Interviewer: Let's start with the two proteins. The target is an SRPBCC family protein from Pedobacter, and the binder is an 82-residue minibinder.
Target sequence: MKNQDIEITVLIKAPVTKIWNAISSVEEMKNWYFTLKDFKPVPGFKFKFWAGPDEKQYLHCCEVIDVEPLKRLSYTWRYEGFPGNSLVIWILEEQQNNHTLLILKHVDVETLKNEYPAFDPENFVAGWKSITHNLKEYAER
Starting binder sequence: MEEFLRRVENIAKVFNVTPEEHRELMEGLAQEFMKETKSASPEEIRRLKETEEEVAEYLEKHNPALVPILREVMAIVLKHVQ

The predicted pose of the binder on its target:
Amino acid sequence: MKNQDIEITVLIKAPVTKIWNAISSVEEMKNWYFTLKDFKPVPGFKFKFWAGPDEKQYLHCCEVIDVEPLKRLSYTWRYEGFPGNSLVIWILEEQQNNHTLLILKHVDVETLKNEYPAFDPENFVAGWKSITHNLKEYAER
Amino acid sequence: MEEFLRRVENIAKVFNVTPEEHRELMEGLAQEFMKETKSASPEEIRRLKETEEEVAEYLEKHNPALVPILREVMAIVLKHVQ
Repeated sequence: MKNQDIEITVLIKAPVTKIWNAISSVEEMKNWYFTLKDFKPVPGFKFKFWAGPDEKQYLHCCEVIDVEPLKRLSYTWRYEGFPGNSLVIWILEEQQNNHTLLILKHVDVETLKNEYPAFDPENFVAGWKSITHNLKEYAER
Repeated sequence: MEEFLRRVENIAKVFNVTPEEHRELMEGLAQEFMKETKSASPEEIRRLKETEEEVAEYLEKHNPALVPILREVMAIVLKHVQ
């Protein structure tokens, strides 16, 4: 781990096309990710969503930065009313047997840290481990 | 070679890998390496072993944690070409 950046790598027993559809379609995201109102894998596309524990929800504000179909998707990640900005990067690498190596990076995540424990780095790590596991289970069905 | 080592580094980072998944990843690295090798003549086998030692020396200096993975992959490669 470099400079508190998060990197999680998972082997998913499904082809890159299936993983790409799962991470780039709002209808598929409902099954493993946050529920978004809309999503388009197009640079400049902005999306917002509420998420967090029942007692405290946080407004996530994101903008798609880079899109390389079947290979990479990235978007900024910040919170309305809170300091910091960061970048979430999904990377797909083909493996043998039509499997996929999924790499999730969350760059500059330390800039999001504030007085609330929900923004502690270990909570982001735990959340991304859970989310990437859900993607793996969803895609391998 | 640079691409091969990049893939070795990425695969070394896989989270929550099962023994079966580990074996699959090592076999995949071996197959990627063998795409660069056309035949298994005695001369070619000697060059593979020399290449392994050169890469191992490089990794010892720059990322020694990858040396065991290199050794495992090359053992698979040599088994397939012999």
How does the starting design sit on the target?

Designer: Its first two helices and the loop between them lie against target strands holding E7 to L11 and E93 to I103. From binder helix 1, R6 and R7 form salt bridges with target E93, R7 also hydrogen-bonds to Q95, N10 hydrogen-bonds to E93, and binder K13 pairs with target E7. In the loop, V14 rests on target V10, while F15 lies against K129 and its backbone hydrogen-bonds to the backbone of T9. From helix 2, E21 forms salt bridges with target K13 and K136, L25 covers L11, and Q31 touches Q96. Structures and binding outcomes here are all computed; nothing has been measured in the laboratory.

Interviewer: Does L25R bring about stronger binding than that of the baseline?

Designer: No, predicted binding weakens greatly, and the baseline stays. L25 sits in helix 2 against target L11, a greasy pairing. The arginine mutant has no dependable modelled pose, so its new contacts can't be read. A likely reason is that a charged side chain suits this oily spot poorly.

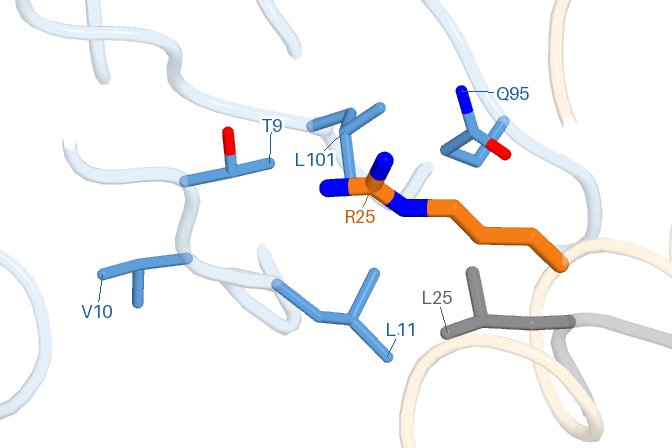
L25R laid onto the earlier design's pose, with the old side chain in gray, the new one in orange and target residues T9, V10, L11, Q95 and L101 in blue. Throughout, dashed lines are the polar contacts of just the one model drawn; the discussion ignores those that don't recur across predictions.

Interviewer: True or false: compared with the baseline, R7M+E32K changes binding to the target very little.

Designer: False; binding is predicted to deteriorate, so neither mutation is kept. In helix 1, R7 pairs with target E93 and hydrogen-bonds to Q95, whereas E32 in helix 2 has no steady target contact. The mutant's pose is too uncertain to show what replaces them. Methionine can't supply arginine's positive charge, which may contribute, but the two mutations aren't separated here.

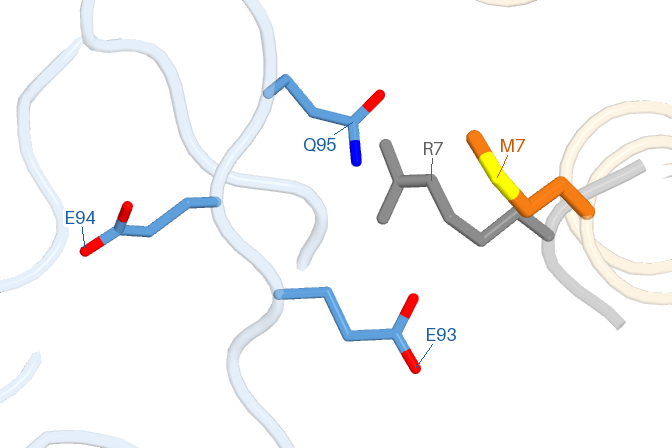
R7M beside target residues E93, E94 and Q95.

Interviewer: Assess whether V14I+G28N damages binding to the target.

Designer: It does, and the predicted loss is large. The baseline is unchanged. V14, in the loop, rests on target V10; G28, in helix 2, only grazes Q96. Isoleucine keeps the greasy character but is larger, and asparagine adds a polar side chain where glycine has none. Extra bulk could be the problem, though the model gives no trustworthy pose and the pair can't be split.

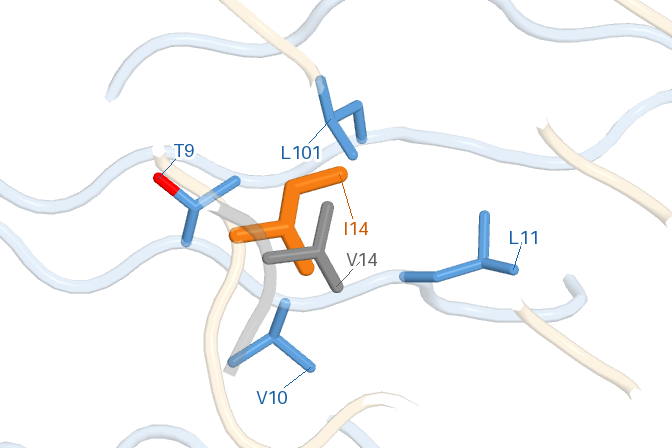
V14I laid onto the earlier design's pose, near target residues T9, V10, L11 and L101.

Interviewer: Claim: the R7Y variant and the baseline bind the target about equally. True or false?

Designer: False; the variant is predicted to bind much worse, and R7 stays. The baseline arginine has its salt bridge with target E93 and hydrogen bond to Q95. Tyrosine is aromatic and uncharged, so losing the attraction to an acidic residue is a plausible cause. Its own contacts remain unresolved.

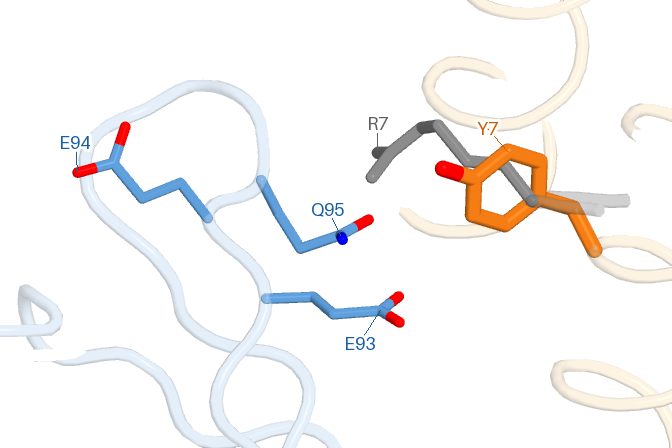
R7Y beside target residues E93, E94 and Q95.

Interviewer: Is Q31E+E32D tolerated without loss of affinity?

Designer: No, the predictions have affinity falling, and the baseline holds. Both residues are in helix 2: Q31 lies against target Q96, and E32 makes no steady contact. Q31E introduces a negative charge, while E32D only shortens an acid. With no reliable pose, the contacts don't say which change matters.

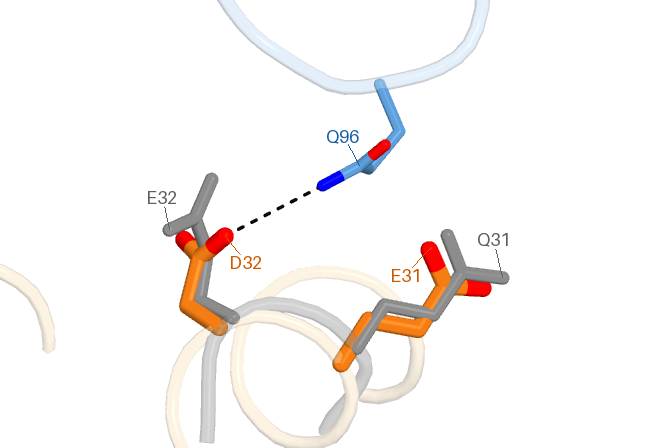
Q31E and E32D near target residue Q96.

Interviewer: Is binding to the target preserved in the R7Y+E21D variant?

Designer: No, it's greatly reduced in the predictions, so both mutations are dropped. R7 again gives up its charge near target E93. E21, in helix 2, touches L11 and K13 and forms salt bridges with K13 and K136 on the target; aspartate keeps the negative charge on a shorter side chain. R7Y alone already does badly, so this mutant can't show what E21D does by itself, and its interface isn't clearly modelled.

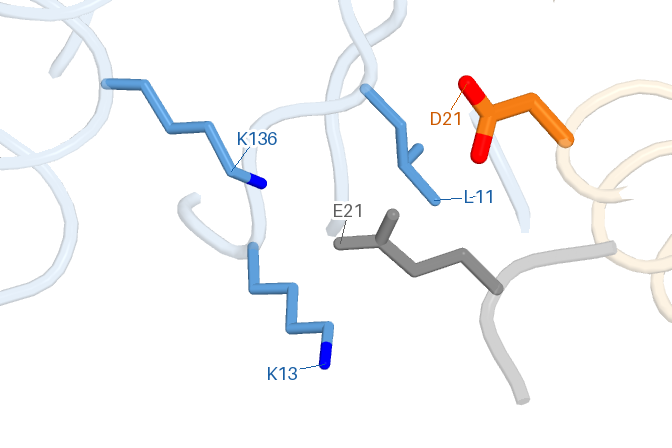
E21D laid onto the earlier design's pose, near target residues L11, K13 and K136.

Interviewer: Does K13R, in the binder, bring about stronger binding than that of the baseline?

Designer: No, binding is predicted to weaken, and the lysine remains. Binder K13, in helix 1, forms a salt bridge with target E7. Arginine carries the same positive charge, so charge alone doesn't explain the loss. Its larger end group may fit less well, but the uncertain pose can't confirm that.

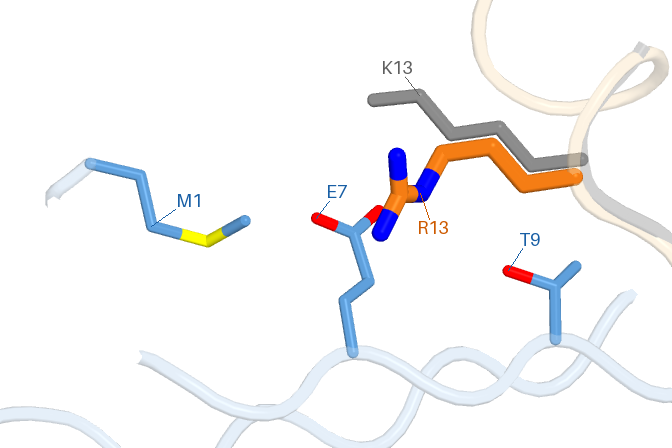
Binder K13R near target residues M1, E7 and T9.

Interviewer: True or false: compared with the baseline, R7K+K13R changes binding to the target very little.

Designer: False; predicted binding deteriorates, and the baseline carries on. Both mutations swap one positive residue for another in helix 1, where R7 faces target E93 and Q95 and binder K13 faces E7. Keeping the charge isn't enough here. K13R is already unfavorable alone, so R7K can't be judged separately, and the model offers no firm contacts.

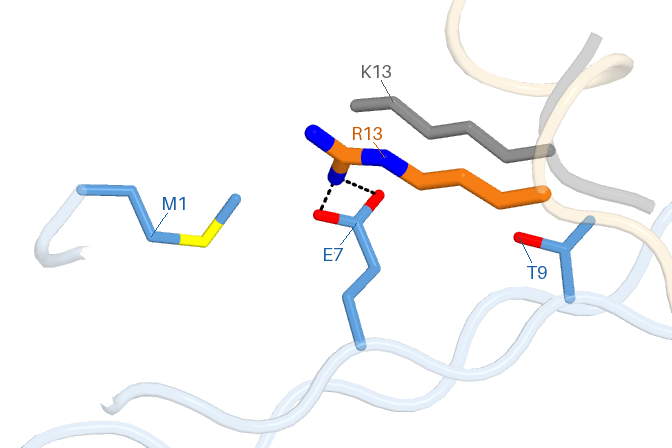
Binder K13R, from the double mutant, near target residues M1, E7 and T9.

Interviewer: Assess whether I11M damages binding to the target.

Designer: It does, with a large predicted loss, so I11 stays. This helix 1 residue only grazes target Q95 and L101. Methionine is also hydrophobic, though more flexible. Such slight contacts don't explain so big a drop, and the mutant's pose is too unsure to help.

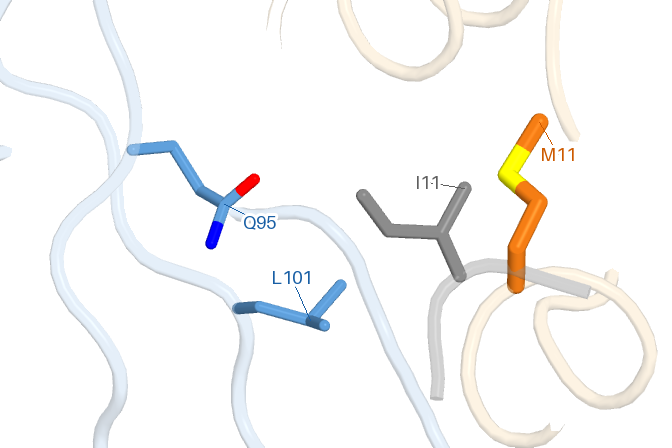
I11M near target residues Q95 and L101.

Interviewer: Claim: the F15E variant and the baseline bind the target about equally. True or false?

Designer: False; the variant is predicted to bind better, and it becomes the new baseline. In the loop, F15 lies against target K129. E15 gives up that packing but keeps the backbone hydrogen bond with T9. Nearby, V14 gains contact with L11 and L101, and V17 with L11. E21 loses its salt bridge with K136 and its packing on target K13, but also its uneasy closeness to the acidic E140. Placing a negative charge near K129 probably helps, though no salt bridge between them appears in this model.

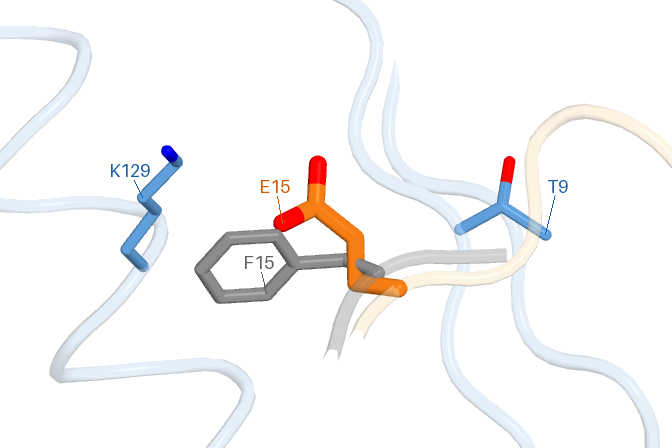
F15E near target residues T9 and K129.

Interviewer: Is H22F tolerated without loss of affinity on that new baseline?

Designer: Yes, and predicted affinity even improves, so F22 joins F15E in the baseline. Residue 22 is in helix 2 and has no steady target contact as either histidine or phenylalanine. Elsewhere, E21 regains its packing on target K13 while V17 loses L11. Those small shifts don't clearly explain the gain; an effect within the binder is possible.

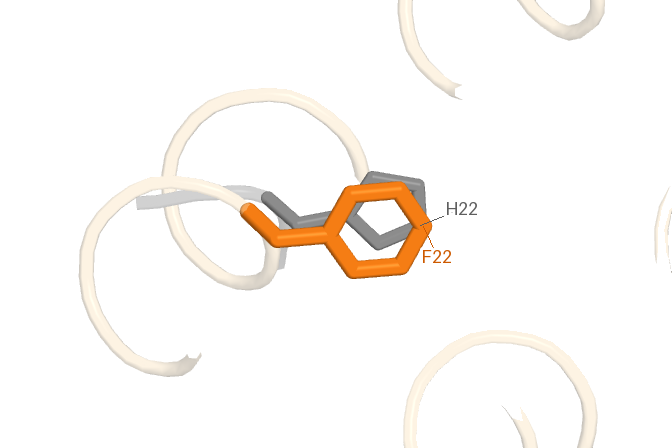
H22F, with no target residue close enough to be drawn.

Interviewer: Is binding to the target preserved in the L5M variant?

Designer: Yes, it's essentially preserved in the predictions, but with no gain the baseline keeps L5. This helix 1 position has no steady target contact before or after. Swapping one hydrophobic residue for another away from the interface plausibly changes little.

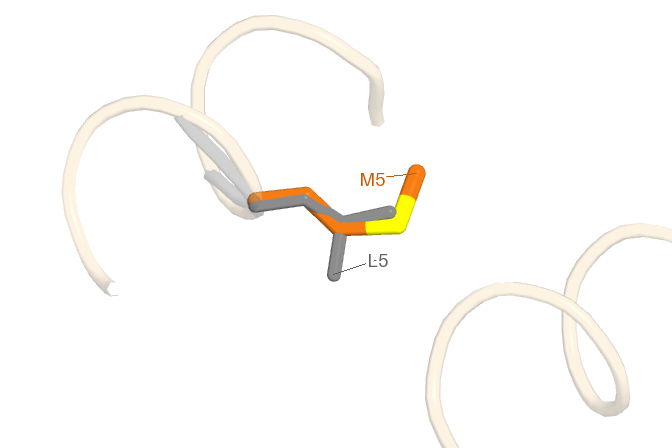
L5M, with no target residue close enough to be drawn.

Interviewer: Does L5M+V8A bring about stronger binding than that of the baseline?

Designer: Yes, stronger binding is predicted, and both mutations enter the baseline. Neither helix 1 position steadily touches the target, before or after. In helix 2, however, L25 now reaches target L101 and E32 hydrogen-bonds to Q96. Since L5M alone is about neutral, the gain seems to need V8A, perhaps in combination with M5. Alanine's smaller size might let the helices settle differently, but the contacts don't prove it.

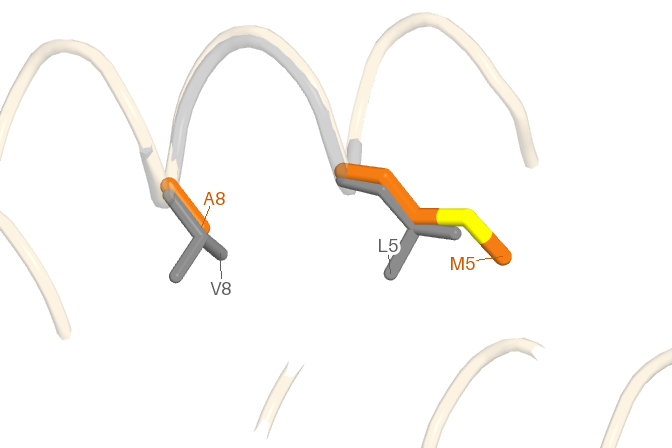
L5M and V8A, with no target residue close enough to be drawn.

Interviewer: True or false: compared with this baseline, R7A changes binding to the target very little.

Designer: False; binding is predicted to deteriorate, and R7 stays. In this baseline the arginine merely brushes target E93, E94 and Q95, and alanine has no steady contact at all. The model also loses N10's hydrogen bond to E93 and the contacts of V14 and L25 with L101. Removing a long, positive side chain near two acids is a likely cause.

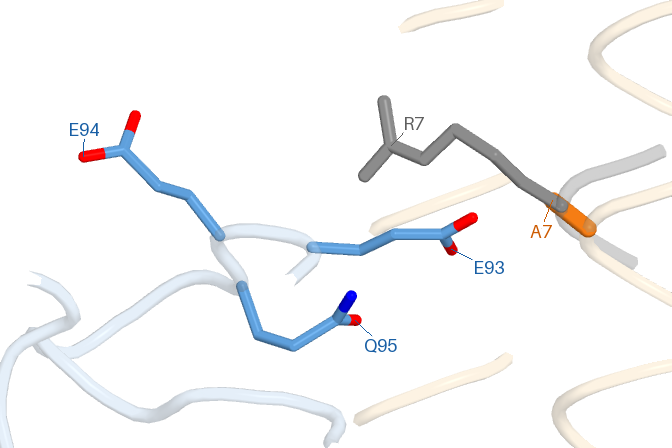
R7A near target residues E93, E94 and Q95.

Interviewer: Assess whether E21K damages binding to the target.

Designer: It does, and the predicted damage is large; the baseline keeps E21. That glutamate touches target L11 and K13 and forms a salt bridge with K13. Lysine reverses the charge, so repulsion from the target's lysine is a natural explanation, although the mutant has no clear modelled pose.

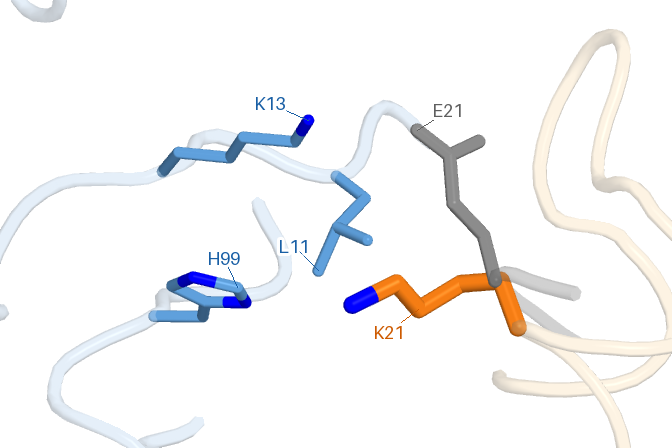
E21K near target residues L11, K13 and H99.

Interviewer: Claim: the R7Y variant and the current baseline bind the target about equally. True or false?

Designer: False; the variant is predicted to bind far worse, so R7 is retained. This time the tyrosine is seen resting against target E93, where arginine only brushed E93, E94 and Q95. Yet L25 loses L101, and E32 loses its hydrogen bond to Q96. Gaining aromatic contact doesn't appear to make up for losing positive charge beside these acids.

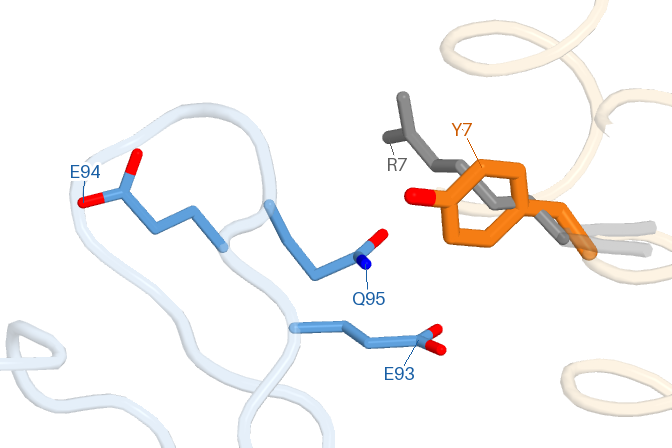
R7Y on the later baseline, near target residues E93, E94 and Q95.

Interviewer: Which design stands as the overall best?

Designer: The baseline carrying L5M+V8A+F15E+H22F, predicted to bind far better than the start.
Final binder sequence: MEEFMRRAENIAKVENVTPEEFRELMEGLAQEFMKETKSASPEEIRRLKETEEEVAEYLEKHNPALVPILREVMAIVLKHVQ

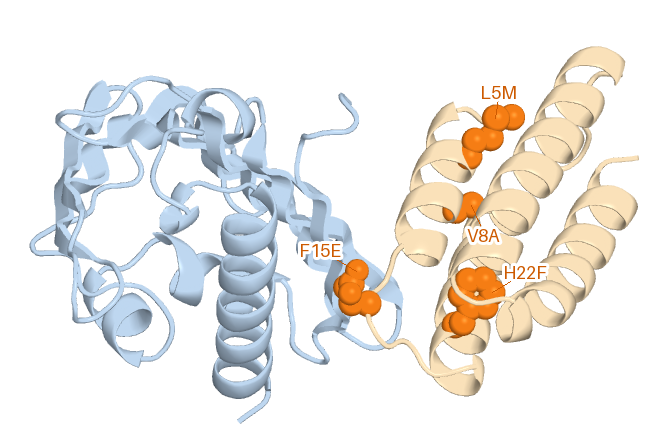
The whole final complex, with the target in pale blue, the binder in pale orange and the side chains that differ from the start as orange spheres.

Interviewer: So what does this target want from a binder?

Designer: The predictions favor matching its charges around a greasy center. Against target E93 and E7, they favor positive residues on helix 1: R6 and binder K13 form salt bridges there, with N10 adding a hydrogen bond to E93. R7 is worth keeping too: tyrosine and alanine both do worse, while methionine and lysine were tried only alongside other mutations. At binder position 13, lysine is preferred to arginine.

Opposite target K13 and K129, the favored side chains are acidic. E21 pairs with K13, and E15 pairs with K129 in the final model; a lysine at position 21 is best avoided. Over L11 and L101, V14 and L25 supply hydrophobic cover. Arginine at 25 looks costly, and a larger residue at 14 is doubtful, though isoleucine was tested only with G28N. I11 also seems worth leaving alone, for reasons the contacts don't reveal.

Near target Q96, E32 offers a hydrogen bond, but the paired changes there leave its own importance open. Finally, H22F and L5M+V8A suggest that residues without steady target contact can still matter, so they deserve testing as well.